# Designing a minibinder against a Clostridium amidase

The target is a Clostridium N-acetylmuramoyl-L-alanine amidase, an enzyme that cleaves cell wall peptidoglycan. The sequence here may cover just one domain.

The site is rich in loops. One side includes target residues Glu14 to Ile19, Leu58 and Tyr86, and the other includes Tyr100 to Trp102 and Ala131 to Met142.

Target sequence: MRIAVRRGYQRTGEDLGAIGLLREVDIAEDYHIELMKQLRALGHEVLDVTPPEAHRSLADSIDYGVDKANDWGADLYISCQTNNYYHRFNGALGSEVLYYKWSSKGKIYAENVEKHLVKIGFRSRGAKGDAKYLIELAKTEMPAIIIKAFFVEASEDVALWRSVGAKGVAEAIAKGLK

The binder has 70 residues and two helices, and starts as: QSKFAKDMKLTPAQVKEFFAESRAAYDEEKAKYEAAKAREGEDSYDAKFLKSVIEAIEADYRYMEASVNQ

Predicted starting complex, target first:
């Protein structure tokens, strides 16, 4: 497949991501890199659609990736993100994968990726068709998913991340795309 | 049928639902923003990031409105 992969968040500008026990941008970067590596090793064509420089707005950052994926003609669009609770949480909050509500292929990809993230130990929040960033899922001209791998404020989510690492998360995602 | 509905392959009913969900998302994130602002101040890291999130949802909404009116 031709797979467009966006890292969520930027290190400067307005799309910085949340800070919990870990920074969302650090986690997203680490598993984004590993995912691209593993997808290429599996024979996929992979395009990094992450903005090369900081954008002034979150919307501009999203539009860059969407436009690049559409122009390239990707078969699948993936946004690599985490989740946030805005409070420390003593426990697990889990993973979720978002898809465009009216995309049957997007739903299948999201369900399979979520299943494999749960298999490596994350609590399930499910695959969900009502996304916070609807245009990223709606303006993409191919099936699209947003991965909210875990909550950066949840102590058990972070402990699991430290145990399985970026390689483990990326492997689970890649298995869900099969 | 609007350009938005055609480009997204949506029925008029699905367009209405999309607008409603976009508004619900905005209201939810706005509530988080107001809580962070009250708790930690408008210039806090969380309040600033949440403001960027609600601005992105607003931009999505404006895109949908412009596309429906064409």
């Amino acid at each position: 497949m031709r797979i467009a992969v966006r890292r969520g968040y930027q290190r400067t500008g307005e799309d910085l991501g949340a800070i919990g026990l870990l920074r969302e941008v650090d986690i997203a970067e680490d598993y984004h890199i590993e995912l691209m590596k593993q997808l290429r090793a599996l024979g996929h064509e992979v395009l990094d659609v992450t903005p090369p420089e900081a954008h002034r707005s979150l919307a501009d950052s999203i539009d860059y990736g969407v436009d690049k994926a559409n122009d390239w003609g990707a078969d699948l669009y993936i946004s690599c993100q985490t989740n946030n609770y805005y409070h420390r949480f003593n426990g697990a909050l889990g993973s979720e994968v978002l898809y465009y509500k009216w995309s049957s292929k997007g739903k299948i990809y999201a369900e399979n990726v979520e299943k494999h993230l749960v298999k490596i130990g994350f609590r399930s929040r499910g695959a969900k068709g009502d996304a916070k960033y609807l245009i990223e899922l709606a303006k993409t001209e191919m099936p699209a998913i947003i991965i909210k791998a875990f909550f950066v404020e949840a102590s058990e989510d972070v402990a699991l991340w430290r145990s399985v690492g970026a390689k483990g998360v990326a492997e689970a995602i890649a298995k869900g795309l099969k | 049928q609007s350009k938005f509905a055609k480009d997204m392959k949506l029925t008029p009913a699905q367009v209405k639902e999309f607008f409603a969900e976009s508004r619900a998302a905005y209201d939810e994130e706005k509530a988080k923003y107001e809580a962070a602002k009250a708790r930690e101040g408008e210039d806090s890291y969380d309040a600033k990031f949440l403001k960027s999130v609600i601005e992105a949802i607003e931009a999505d909404y404006r895109y949908m409105e412009a596309s429906v009116n064409q």

Every structure and binding effect described here is a computational prediction, not a measurement. Each mutant is built on and compared with the current lead, meaning the best design so far.

## The loop contacts

Changing binder leucine 50 to glutamate gives what looks, in prediction, like a worse binder than the starting design. The leucine rests against target Tyr86, and the mutant cannot be placed reliably. A charge is plausibly a poor replacement for a nonpolar contact with that ring.

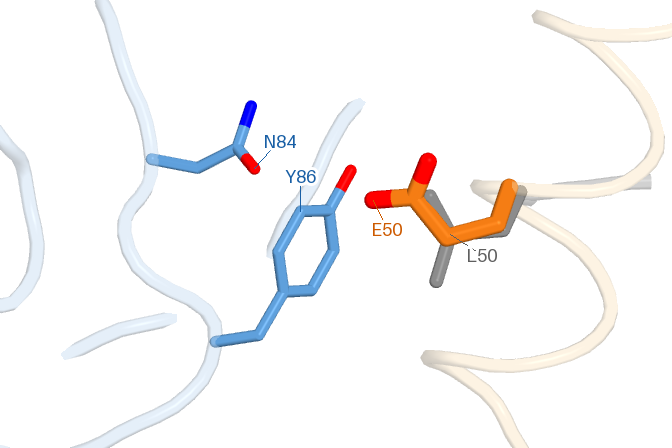
Leucine 50 to glutamate, overlaid on the earlier pose near target Asn84 and Tyr86, with the old side chain gray, the new one orange and target residues blue. Here and below, any dashes link polar atoms that lie close in one sampled model; the text goes by what most predictions agree on, which may be fewer bonds.

Glutamine 14 to isoleucine with glutamate 17 to lysine is predicted to make the binder less sticky. Both original residues touch target Trp102, and the glutamate forms a salt bridge with target Lys101. No dependable pose emerges. Putting lysine opposite lysine may be the problem, though the two substitutions are not separated here.

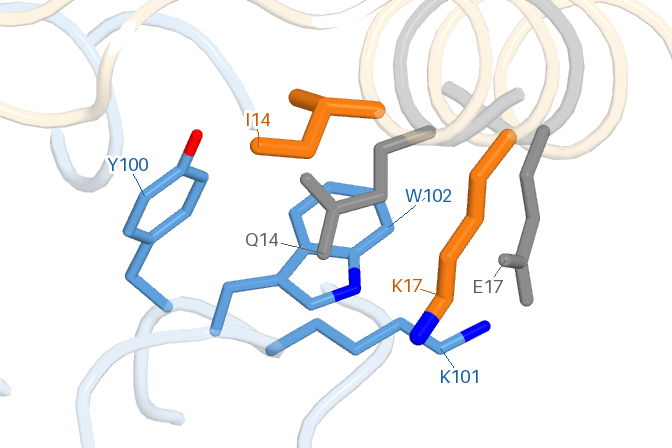
Glutamine 14 to isoleucine and glutamate 17 to lysine, overlaid on the earlier pose near target Lys101 and Trp102.

For tyrosine 45 to aspartate with phenylalanine 49 to methionine, computed affinity declines. The two rings cover target Leu16 to Ile19, and the tyrosine hydrogen bonds to the backbone of target Gly17. The mutant's placement is uncertain, but it probably misses that broad aromatic cover.

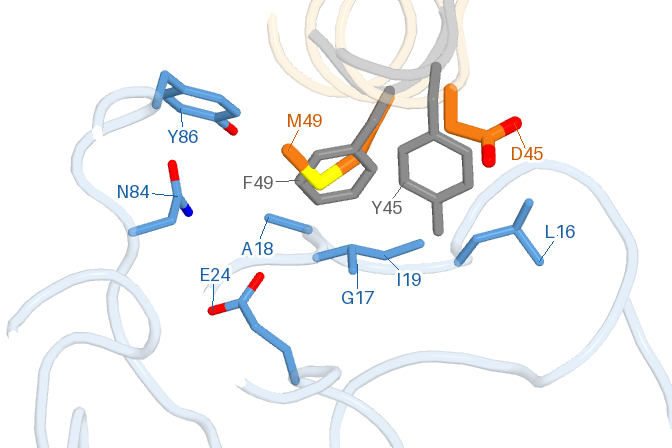
Tyrosine 45 to aspartate and phenylalanine 49 to methionine beside target Leu16 to Ile19.

## The patch around target Ala138

The methionine 8 to leucine mutant is predicted to bind about as well as the current lead. Either side chain contacts target Ala138, so the two seem interchangeable here. Binder Met64 also picks up target Ile135, with no evident benefit.

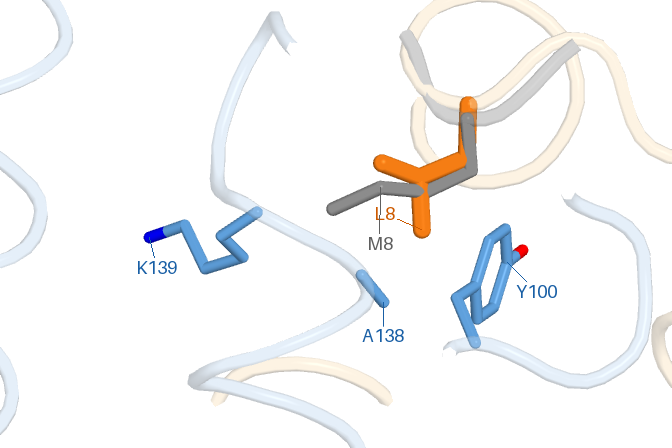
Methionine 8 to leucine beside target Tyr100, Ala138 and Lys139.

With phenylalanine 18 to leucine, the complex is expected to form about as readily. Leucine keeps target Trp102 and Leu134 but no longer reaches Tyr100 or Ala138, suggesting that partial hydrophobic cover is enough. The starting design remains the current lead.

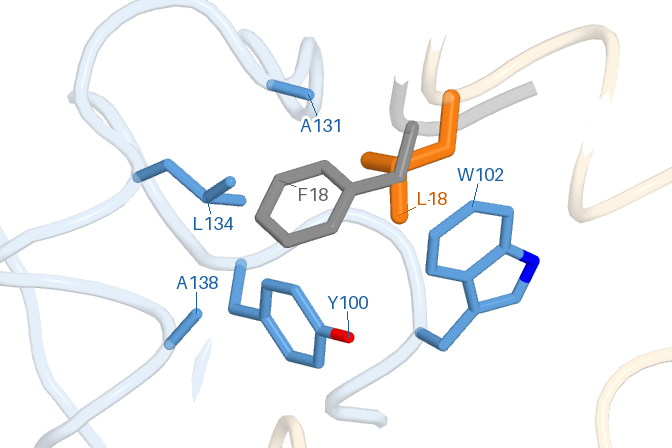
Phenylalanine 18 to leucine among target Tyr100, Trp102, Leu134 and Ala138.

## Around target Tyr86 and Lys132

Lysine 32 to leucine with aspartate 46 to asparagine looks like a far better binder in the prediction. Binder Lys32 sits near the like charge of target Lys132, whereas leucine lies against target Tyr86. The asparagine keeps the aspartate's contact with that ring, adds target Ala18 and hydrogen bonds to the backbone of target Ile19. Binder Arg39 and Phe49 gain contacts too.

Less repulsion and an amide that can donate a hydrogen bond could both help, so neither substitution gets sole credit. Both are carried forward.

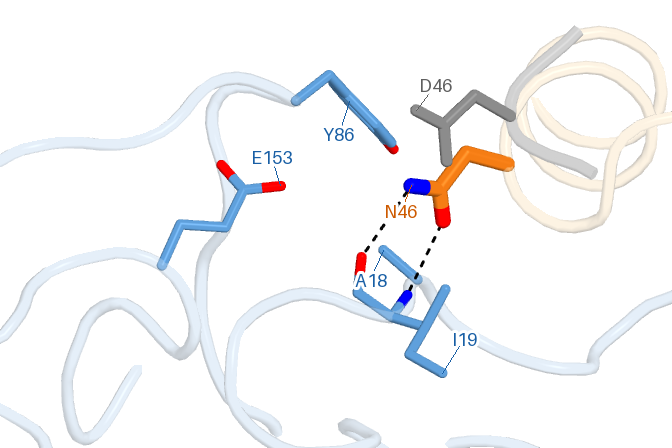
Aspartate 46 to asparagine beside target Ala18, Ile19 and Tyr86.

Isoleucine 57 to tryptophan leaves the modelled binder no more or less sticky. The isoleucine has no consistent target contact, and the larger ring only grazes target Lys132. It is not kept.

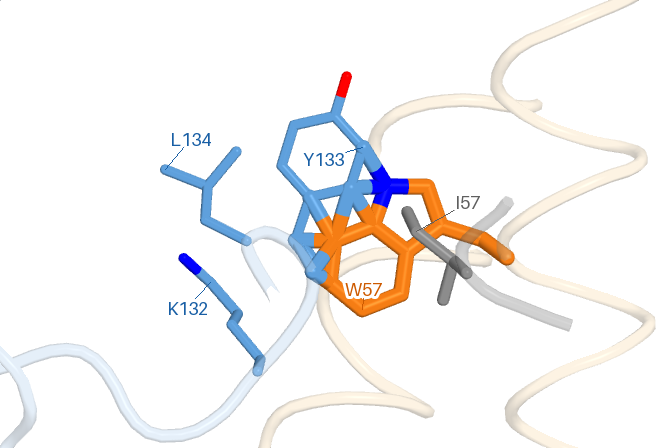
Isoleucine 57 to tryptophan near target Lys132, Tyr133 and Leu134.

## Target Lys101 and the surface near Leu58

For lysine 3 to leucine with glutamate 21 to aspartate, predicted affinity drops sharply. The binder adopts a different pose, in which its previously unengaged position 3 meets target Ile62. The shorter aspartate retains the salt bridge to target Lys101 but loses the glutamate's packing against Lys101 and Ala131. With the pose changed, blame is hard to assign.

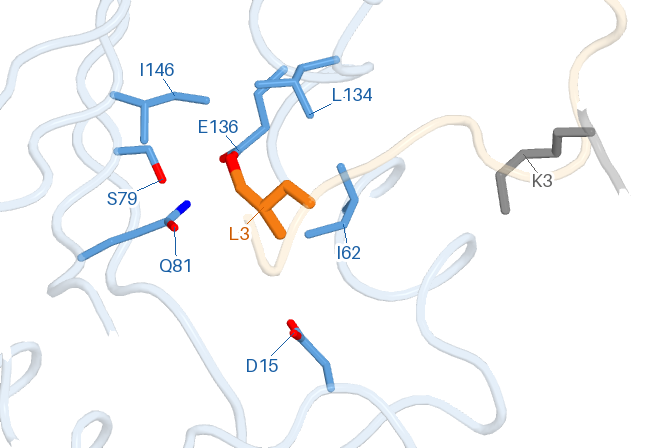
Lysine 3 to leucine near target Ile62, with the old binder overlaid on the new pose.

The glutamate 17 to isoleucine mutant is predicted to bind far worse, and has no trustworthy pose. This single substitution isolates position 17. Isoleucine might still touch target Trp102 but cannot pair with target Lys101, which suggests that the acid matters.

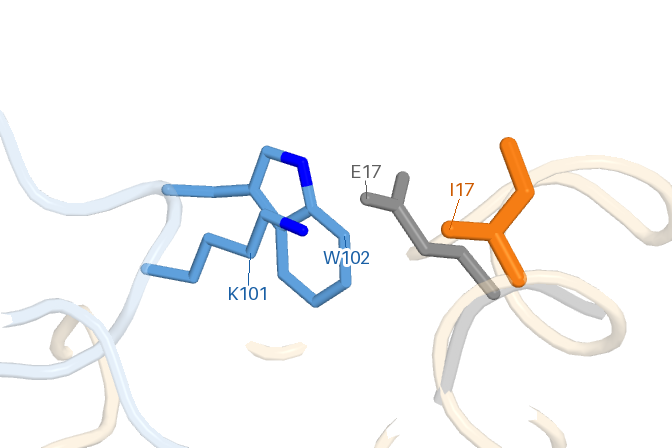
Glutamate 17 to isoleucine, overlaid on the earlier pose near target Lys101 and Trp102.

With glutamate 17 to proline and alanine 56 to glutamate, the complex is expected to form far less readily. No reliable arrangement is found. Proline removes the salt bridge to target Lys101 and may disturb the first helix, while the new glutamate may crowd target Leu58 and Ala59, where the alanine sits.

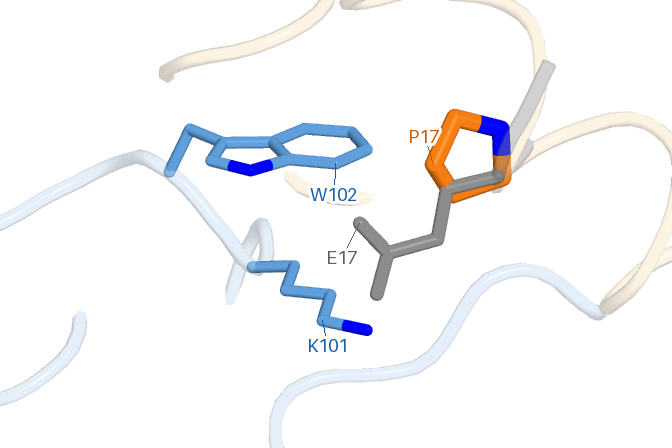
Glutamate 17 to proline, overlaid on the earlier pose near target Lys101 and Trp102.

Tyrosine 45 to phenylalanine with alanine 56 to isoleucine looks like a far worse binder computationally. In the current lead, the tyrosine covers target Leu16, Ala18 and Ile19. Losing its hydroxyl could matter, as could forcing a branched side chain against target Leu58 and Ala59, but there is no credible pose to settle it.

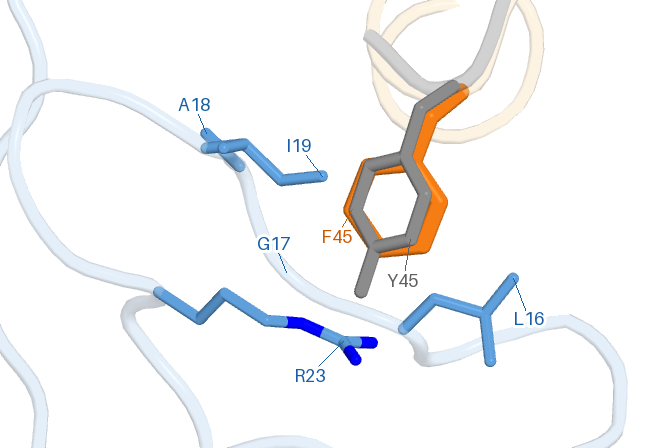
Tyrosine 45 to phenylalanine beside target Leu16 to Ile19.

## Along target Leu134 to Lys139

Aspartate 60 to glycine is predicted to make the binder stickier, and this mutant becomes the current lead. The aspartate lies against target Ile135, while glycine only brushes Leu134 and Ile135. Removing a charge from that nonpolar surface may be the benefit.

Elsewhere, binder Ser22 gains a hydrogen bond to the backbone of target Ala131, and binder Lys3 reaches target Thr140. Binder Glu17 loses its salt bridge in this model, so that bridge alone may not explain the sensitivity of position 17.

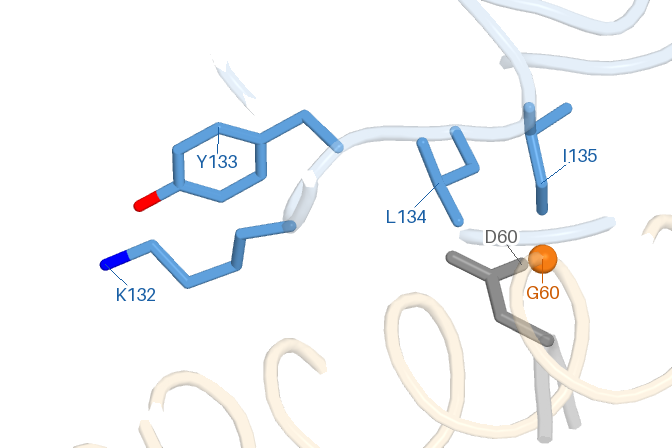
Aspartate 60 to glycine beside target Leu134 and Ile135.

For leucine 50 to alanine with tyrosine 63 to tryptophan, computed affinity improves, and both substitutions are kept. Alanine preserves the contact with target Tyr86, which binder Ala36 now also reaches. The tyrosine touches only target Lys139, whereas tryptophan spans Ala138 as well. Either the broader ring or a closer fit around target Tyr86 could account for the gain.

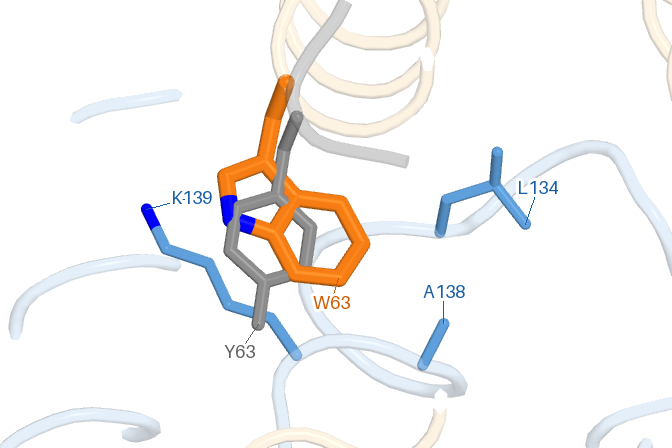
Tyrosine 63 to tryptophan beside target Leu134, Ala138 and Lys139.

## The flanks at target Trp102 and Tyr86

The glutamine 14 to isoleucine mutant is predicted to bind worse. Isoleucine makes fuller contact with target Trp102, which the glutamine now only skims. However, binder Gln1 and Lys3 lose hydrogen bonds to target Glu141, Ala138 and Met142, possibly outweighing the local gain.

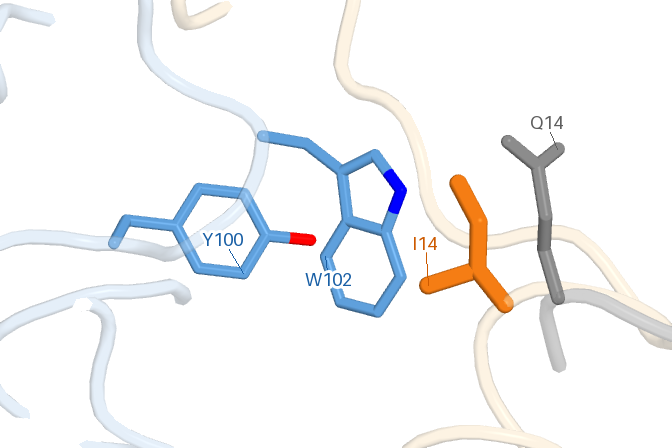
Glutamine 14 to isoleucine near target Tyr100 and Trp102, with the old binder overlaid on the new pose.

With phenylalanine 49 to tyrosine and alanine 50 to glutamate, the complex is expected to form less readily. The new ring stays on target Asp15 to Ala18 but loses Tyr9 and Leu58. The glutamate adds a hydrogen bond to target Tyr86, which may not repay the cost of partly burying a charge.

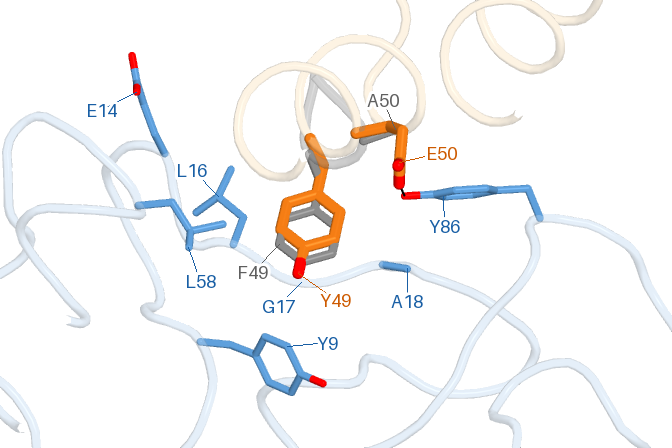
Phenylalanine 49 to tyrosine and alanine 50 to glutamate among target Tyr9, Leu58 and Tyr86.

Phenylalanine 4 to methionine with asparagine 46 to phenylalanine looks like a far worse binder in the model. Binder position 4 loses its faint contact with target Tyr100 and Ala138. The new ring at 46 touches target Ile19 and Tyr86 but cannot make the asparagine's hydrogen bond to the Ile19 backbone. Binder Ala36 and Arg39 also lose contacts, perhaps displaced by its bulk.

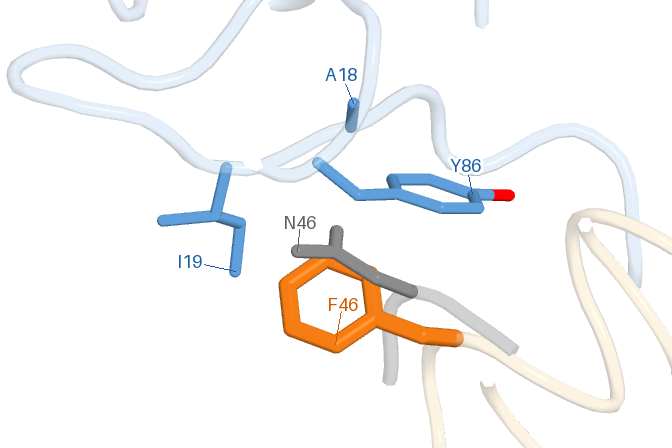
Asparagine 46 to phenylalanine beside target Ala18, Ile19 and Tyr86.

Glutamine 14 to isoleucine with tryptophan 63 to aspartate is predicted to make the binder less sticky. Aspartate forms a salt bridge with target Lys139 but gives up Ala138. Isoleucine again settles on target Trp102 while the binder's N-terminus loses hydrogen bonds. Since that substitution is unfavorable alone, the aspartate's share is unclear.

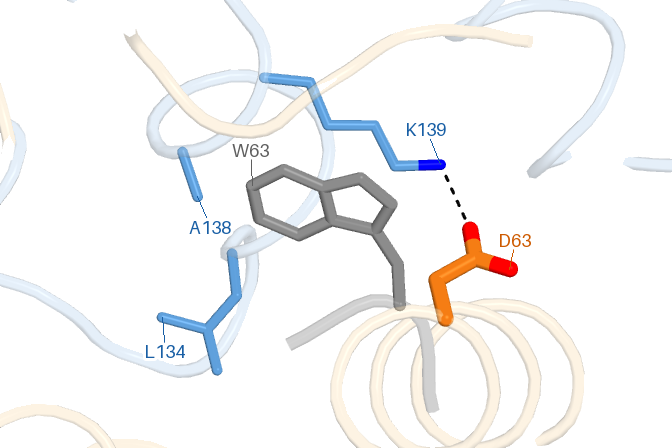
Tryptophan 63 to aspartate beside target Leu134, Ala138 and Lys139.

## The whole interface

The best design overall carries lysine 32 to leucine, aspartate 46 to asparagine, leucine 50 to alanine, aspartate 60 to glycine and tyrosine 63 to tryptophan. It is predicted to bind far better than the start, with a confidently modelled interface.

Final sequence: QSKFAKDMKLTPAQVKEFFAESRAAYDEEKALYEAAKAREGEDSYNAKFAKSVIEAIEAGYRWMEASVNQ

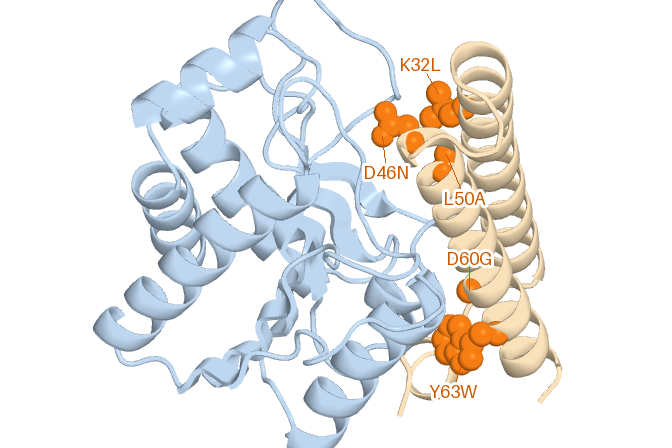
The final complex, with the target pale blue, the binder pale orange and side chains that differ from the start as orange spheres.

On the binder's first helix, the predictions favor Glu17 and Glu21 facing target Lys101, with the clearest evidence for Glu17. Binder position 18 takes phenylalanine or leucine against target Trp102 and Leu134, and glutamine is preferred to isoleucine at 14.

Around target Tyr86 and the Leu16 to Ile19 loop, they favor binder Leu32 with Asn46, aromatic Tyr45 and Phe49, and a nonpolar residue at 50. Further along the second helix, they favor small Ala56 against target Leu58, Gly60 by target Ile135, and Trp63 across target Ala138 and Lys139. Apart from Gly60, these preferences rest largely on paired substitutions.

The predictions argue against lysines facing the target's lysines, acids at binder positions 50 and 60, and probably bulk at 46 or 56. They also favor judging the whole interface, since a new local contact can come with losses elsewhere.